The starting design was a 70-residue minibinder that laid its β-strands across a helical face of its target, an OmpA-like domain-containing protein from Burkholderiaceae.

Target sequence: MRHFLLANLLALSIFASTPLAYACTISTDMADTLPLNATDIPNKARVRIAEMVLEARNWPNVDIRGIVYAGGYVRERNPSDLAYRRAVALKAYLIQLGISEQNIWVDTRTIKYPDIDNDGRPSLNQIAVTLVPICDGGCERLCSDPRVTPTSRALRQGDVRPNPSTEQP

Starting design: MIKTYRYRLKPGSAILSDLPNGITLIVVMSDDPNKATVLIQSKNGAVKFDTDVELLDDGDKIVDFEVDEN

Predicted structure:
Amino acid sequence: MRHFLLANLLALSIFASTPLAYACTISTDMADTLPLNATDIPNKARVRIAEMVLEARNWPNVDIRGIVYAGGYVRERNPSDLAYRRAVALKAYLIQLGISEQNIWVDTRTIKYPDIDNDGRPSLNQIAVTLVPICDGGCERLCSDPRVTPTSRALRQGDVRPNPSTEQP
Amino acid sequence: MIKTYRYRLKPGSAILSDLPNGITLIVVMSDDPNKATVLIQSKNGAVKFDTDVELLDDGDKIVDFEVDEN
């Protein structure tokens, strides 16, 4: 029974080839509420979207996917038309900021109920923008890149460092 | 090094410019006819500031500002 060392070497070999499991999401997002029946993008939203584009341009060696979400609230005039016109405005703005048109997806919806924010106030969020990296075969390389900060969900609300309290006498 | 940049923009428009040394600049024109927001991203971080604009007779706007490219 002197074969325990060989089994340990094989186990180490298998263990060393196992990649770290990294579940991460890389995105930057905004949503905003518009006055009823308005289609113009508010200045505050225009500035925030520009900040998001600068953030996304820091993702190394990837193109940027823009996802435009636009909604019309059921109590607005012609909600489907408003959603479309809002989407057109957002898409045109992303193009001005250097996002390739072929990389922009549009999703329109009809809003039946306001969202309820943390203060208990209704929020329509008729516009939203998400920027994500376009990754070949998934974004695992980006999740491991020190130049990339994943979304807060990937890093958890705490940090990812080991818990030091388990070693204290 | 500090350099001066000058842009001529239509009302409500934005411009993205790639500058030397890996600096990216966005100028965002606002509904306010007298203001623009300038965003600058570099290896040293990001800067955002508002600046006044010069209005031209044809409705275009001139934005002048300095960038520290160090």

At the centre, binder Ile26 and Leu39 covered target Ala50 and Leu54, while binder Leu16 lay against target Arg57 and Leu97. Around them, binder Asp18, Asp31 and Lys48 formed salt bridges with target Arg57, Arg46 and Glu51, respectively. All structures and outcomes here were computed, not measured, with each effect resting on how a predicted interface was rated. Each variant was made from, and compared with, the best design so far, called the working design.

## Variant 1: V28R

Binder Val28, on strand 3, rested against target Arg46. With arginine in its place, the variant was a far poorer predicted binder, and it could not be placed on the target with confidence. A long, positive side chain beside another arginine probably brought both crowding and repulsion.

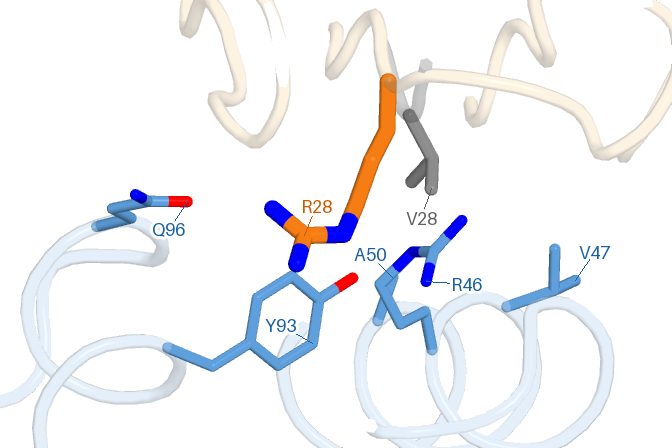
V28R laid onto the earlier pose near target Arg46, Val47 and Tyr93, with the old side chain gray, the new one orange and target residues blue. These views use one predicted model apiece and draw its polar contacts as dashes; the text goes by what most predictions agree on, which may be fewer bonds.

## Variant 2: L16V

This edit shortened binder Leu16, the strand 2 residue touching target Arg57 and Leu97. Predicted affinity was about the same. Valine kept only the Leu97 contact, suggesting that reaching Arg57 from here was dispensable.

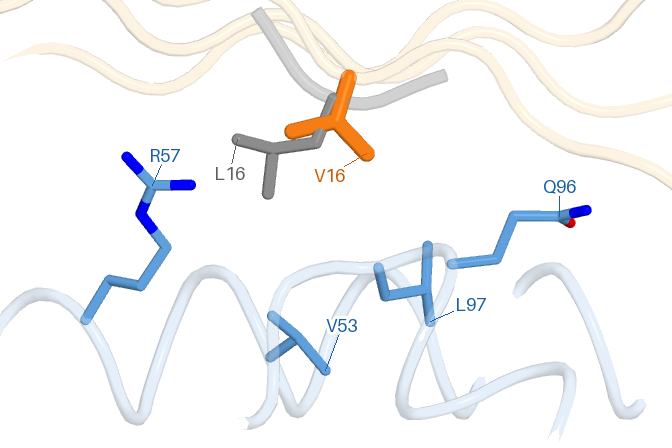
L16V beside target Val53, Arg57 and Leu97.

## Variant 3: D18Y

Tyrosine replaced binder Asp18, the strand 2 salt-bridge partner of target Arg57. The variant ranked about level with the working design. Tyrosine lay against the same arginine and hydrogen-bonded to it, which may have compensated for the lost charge pair.

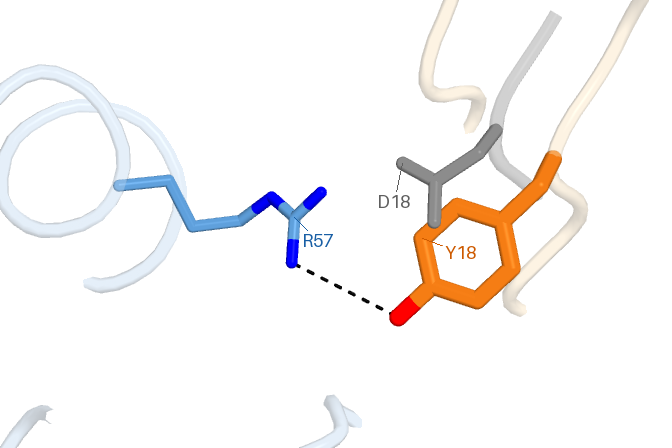
D18Y beside target Arg57.

## Variant 4: Q41H

On strand 4, binder Gln41 touched target Leu54 and hydrogen-bonded to its backbone and to target Asn58. Histidine here left predicted affinity essentially unchanged. It stayed against Leu54 but made neither hydrogen bond, so those bonds appeared not to be essential.

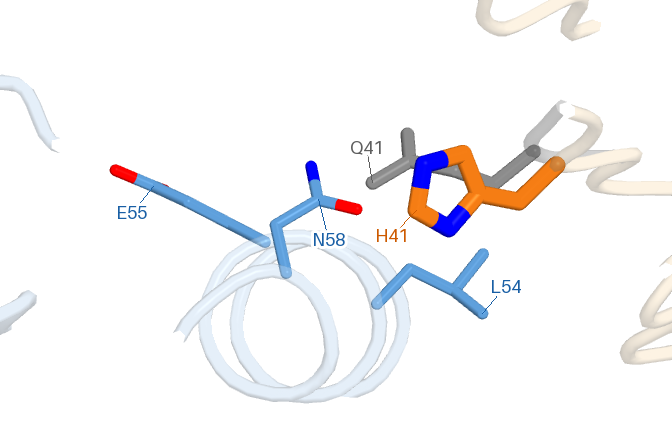
Q41H near target Leu54, Glu55 and Asn58.

## Variant 5: D31E

Binder Asp31, a loop residue paired with target Arg46, was lengthened by one carbon. There was no clear predicted gain or loss. Glutamate gave up the salt bridge and settled against target Lys44. New contacts elsewhere, including a hydrogen bond from binder Thr24 to target Arg57, may have balanced the exchange.

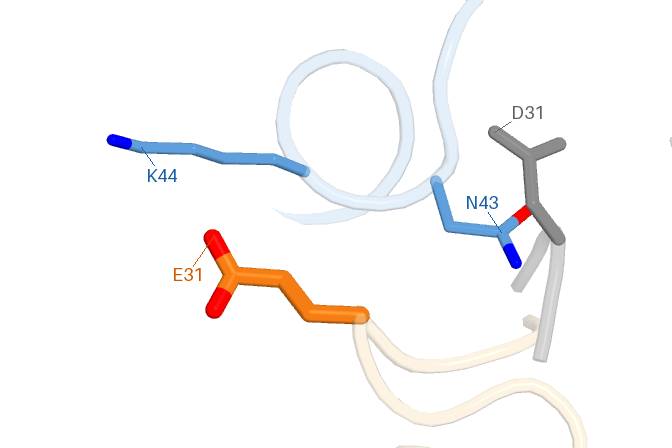
D31E near target Asn43 and Lys44, with the old binder laid onto the new pose.

## Variant 6: L16F

An aromatic ring took the place of binder Leu16 against target Arg57 and Leu97. This variant ranked worse. Phenylalanine kept both contacts and added target Gly98, so the contacts alone did not explain the decline.

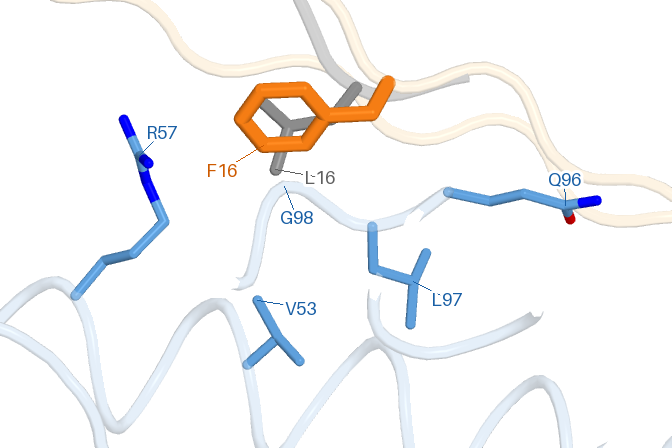
L16F near target Arg57, Leu97 and Gly98.

## Variant 7: Q41I

Isoleucine replaced binder Gln41, removing the amide that bonded to target Leu54 and Asn58. The predicted loss was large, and no reliable binding arrangement emerged. Since histidine had been tolerated without those bonds, the likelier problem was isoleucine's nonpolar character or its branching close to the backbone.

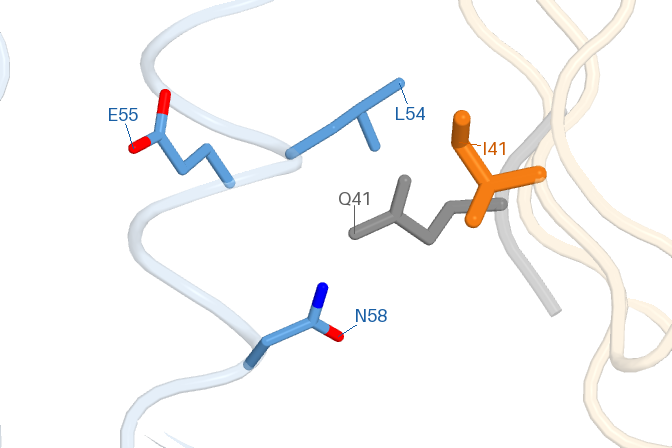
Q41I with target Leu54, Glu55 and Asn58.

## Variant 8: L16Y

Binder Leu16, next to target Arg57 and Leu97, was changed to tyrosine. The result was a comparable predicted binder. Tyrosine touched the same target residues as phenylalanine but also hydrogen-bonded to Arg57, perhaps offsetting a cost of fitting a ring here.

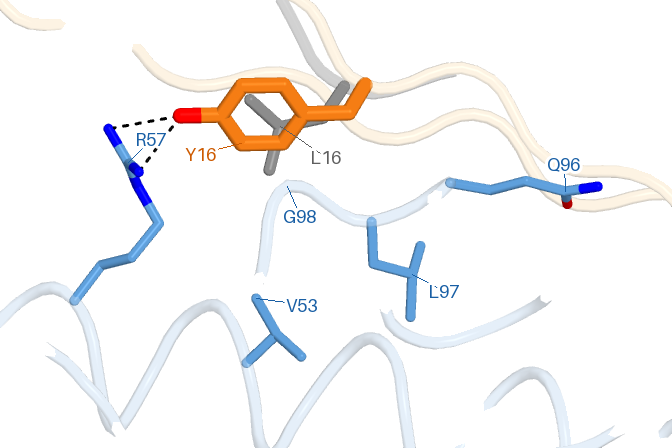
L16Y beside target Arg57, Leu97 and Gly98.

## Variant 9: L39H

Binder Leu39, on strand 4, sat over target Ala50, Glu51 and Leu54. Substituting histidine was expected to reduce affinity sharply. The new ring only grazed target Val47 and Glu51, the binder shifted, and its Lys48 lost the salt bridge to Glu51. A polar ring probably suited this largely nonpolar patch poorly.

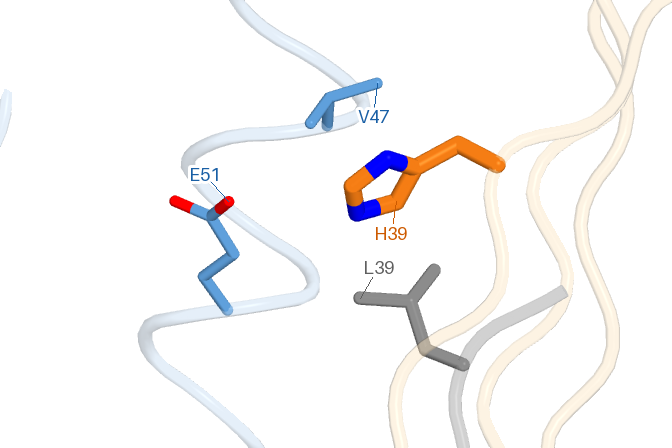
L39H near target Val47 and Glu51, with the old binder laid onto the new pose.

## Variant 10: L16D

This edit put a negative charge where binder Leu16 met target Arg57 and Leu97. Predicted affinity was far lower. Aspartate left Leu97 and formed a salt bridge with Arg57, while binder Asp18 lost its own. The variant thus gained no net charge pair and probably paid for holding a carboxylate beside a nonpolar surface.

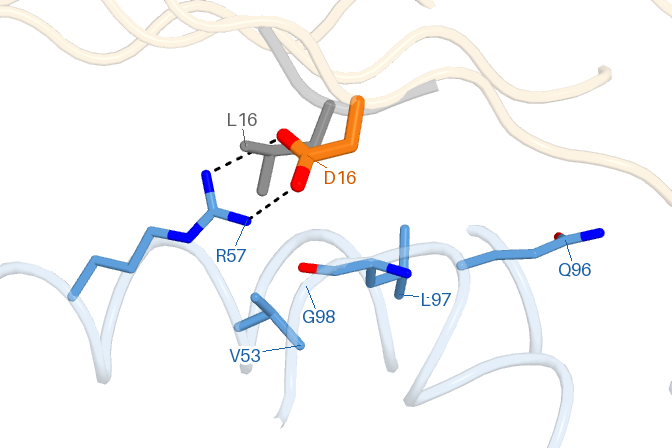
L16D near target Val53, Arg57 and Leu97.

## Variant 11: A46R

Binder Ala46, on strand 5, had no consistent contact with the target. Arginine there made a better predicted binder, which became the working design. The new side chain hydrogen-bonded to the backbone of target Glu51 and lay against target Leu54. Its reach likely extended the interface, although binder Leu39 lost touch with target Ala50.

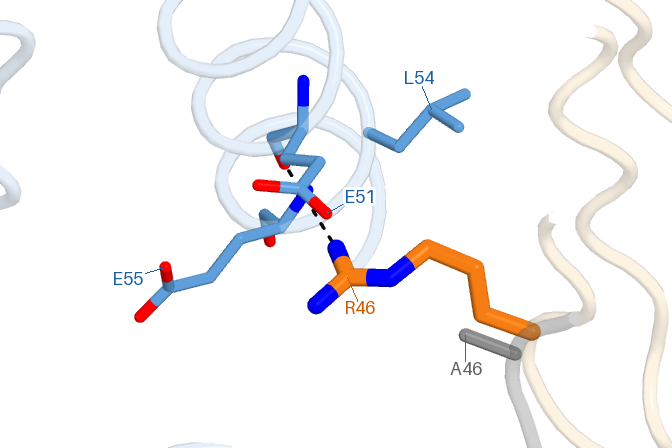
A46R with target Glu51, Leu54 and Glu55.

## Variant 12: Q41T

With A46R in place, threonine replaced binder Gln41, the partner of target Leu54 and Asn58. Predicted affinity was lower. Threonine touched Leu54 without either hydrogen bond, and binder Arg46 lost its contact with that leucine. Though polar, threonine may have been too short or too branched to serve as histidine had.

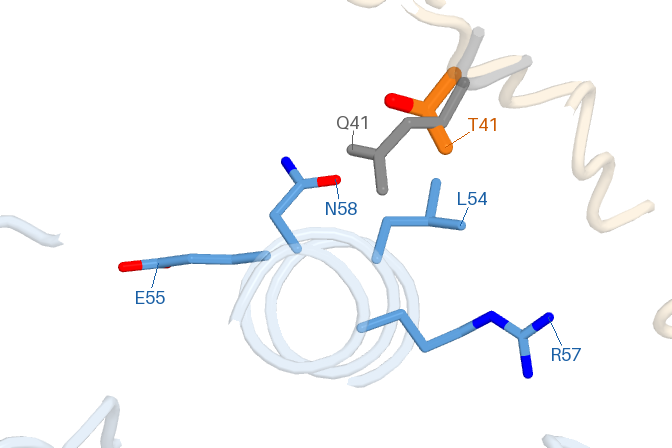
Q41T near target Leu54, Arg57 and Asn58.

## Variant 13: Q41F

Phenylalanine was then placed where binder Gln41 bonded to target Leu54 and Asn58. The variant ranked far worse. The ring touched both residues but bonded to neither, and binder Arg46 again came away from Leu54. Together, the four substitutions suggested a preference for a polar side chain with some reach.

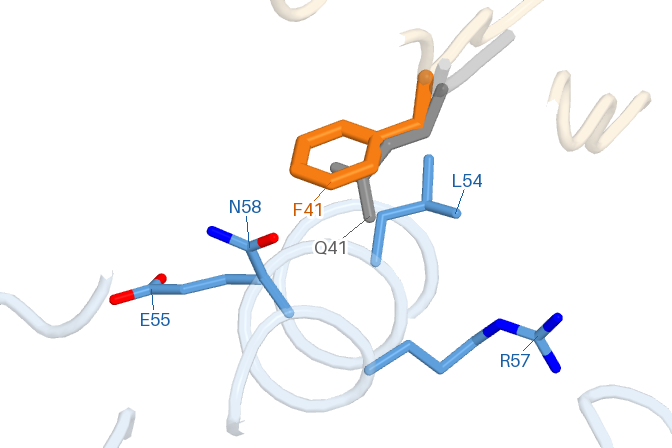
Q41F beside target Leu54, Arg57 and Asn58.

## Variant 14: L39V

Binder Leu39, now touching target Glu51 and Leu54, was trimmed to valine. This brought a predicted loss. Valine retained both partners, so no missing contact accounted for it, though the smaller side chain may have filled the space less snugly.

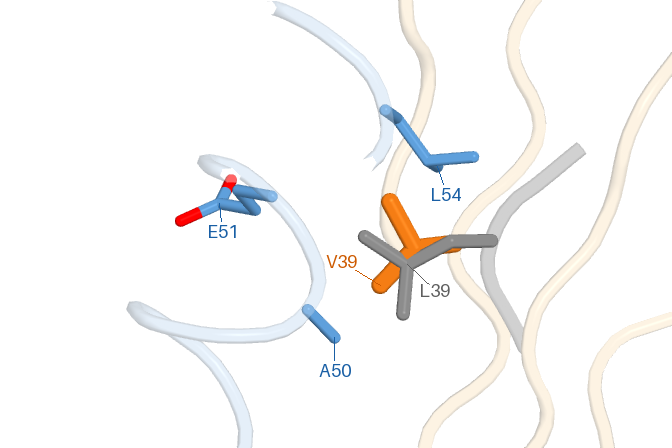
L39V with target Ala50, Glu51 and Leu54.

## Variant 15: F65V

Valine replaced binder Phe65, a strand 7 residue with no lasting target contact. Predicted affinity was higher, and the edit joined A46R in the working design. Valine did not engage the target either. Elsewhere, binder Met29 and Asp31 made bonds to target Arg46 like those of the starting design, and the Asp31 backbone bonded to target Asn43. The effect was presumably indirect, perhaps through altered packing within the binder.

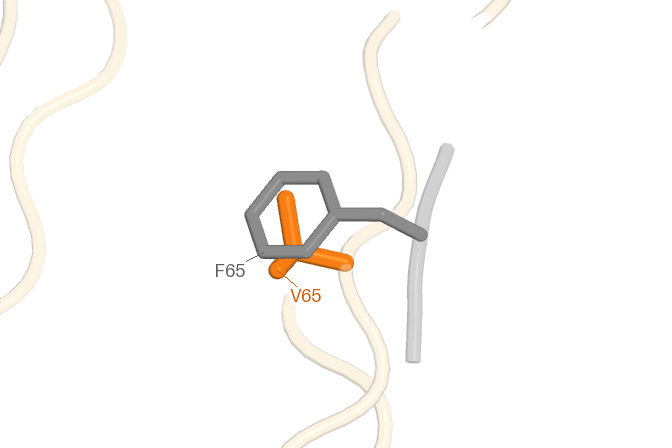
F65V, with no target residue close enough to be drawn.

## Variant 16: I26T

On strand 3, binder Ile26 spanned target Ala50, Leu54 and Leu97. Changing it to threonine gave a poorer predicted binder. The smaller, more polar side chain only brushed those three residues, probably leaving the hydrophobic centre less well covered.

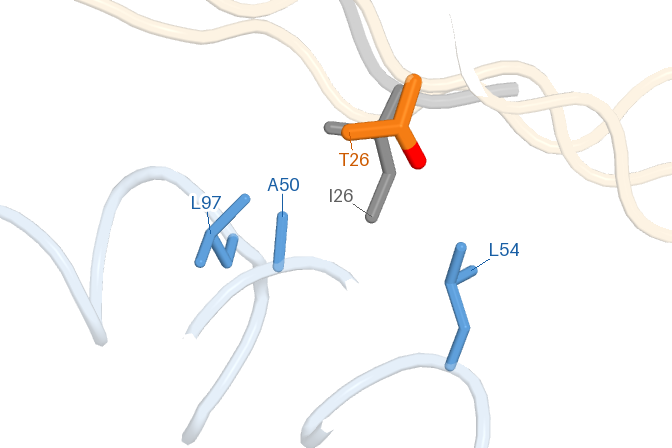
I26T facing target Ala50, Leu54 and Leu97.

## Variant 17: M29D

Binder Met29, a loop residue whose backbone hydrogen-bonded to target Asn43 and Arg46, became aspartate. The edit was expected to enhance affinity and was carried forward. The same backbone bonds remained, so the contacts offered no explanation. A negative charge near target Arg46 may have helped through longer-range attraction.

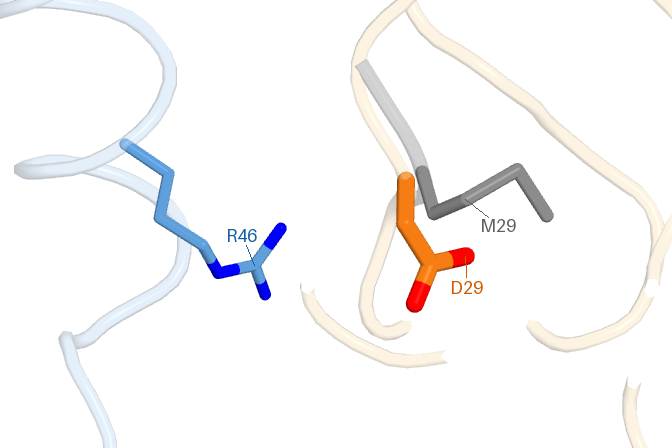
M29D near target Arg46.

## Variant 18: G12A

This edit added a methyl group to binder Gly12, a loop residue in marginal contact with target Arg46 and Tyr93. Predicted affinity hardly moved, and the edit was not kept. Alanine rested against target Arg46, apparently too small an addition to matter.

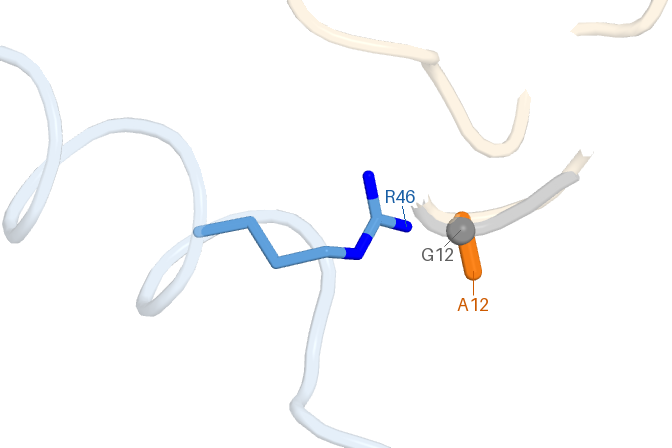
G12A beside target Arg46.

## What the predictions favored

The best design carried A46R/F65V/M29D and ranked far better than the start, with a confidently predicted interface.

Final design: MIKTYRYRLKPGSAILSDLPNGITLIVVDSDDPNKATVLIQSKNGRVKFDTDVELLDDGDKIVDVEVDEN

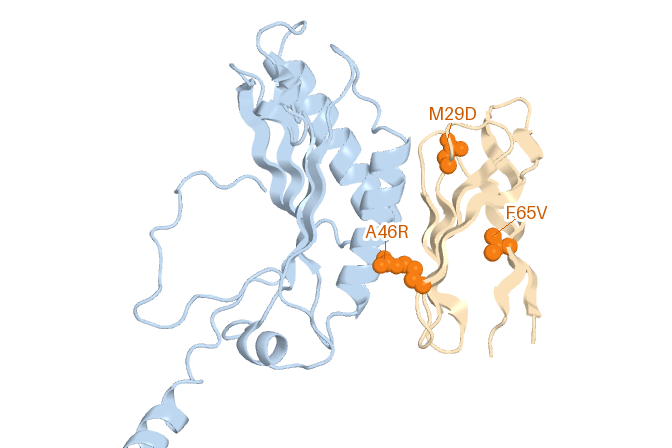
The whole final complex, with the target pale blue, the binder pale orange and the side chains changed by A46R/F65V/M29D as orange spheres.

For this target, the predictions favored full-sized aliphatic side chains at binder positions 26 and 39, covering the patch around target Ala50, Leu54 and Leu97. Beside that centre, they preferred glutamine or histidine at binder position 41 and an arginine at 46 long enough to reach target Leu54. Binder position 16 accepted leucine, valine or tyrosine. Aspartate at binder position 29 and valine at 65 both helped without new side-chain contacts of their own, while the outer salt bridges from binder positions 18 and 31 could be traded for other contacts.

The changes to avoid in the binder, by these predictions, were smaller or polar residues at 26 and 39, nonpolar or β-branched residues at 41, aspartate or phenylalanine at 16, and arginine at 28, facing target Arg46. Extra contacts alone did not ensure a predicted gain: a side chain's size and polarity also had to suit the surface it faced.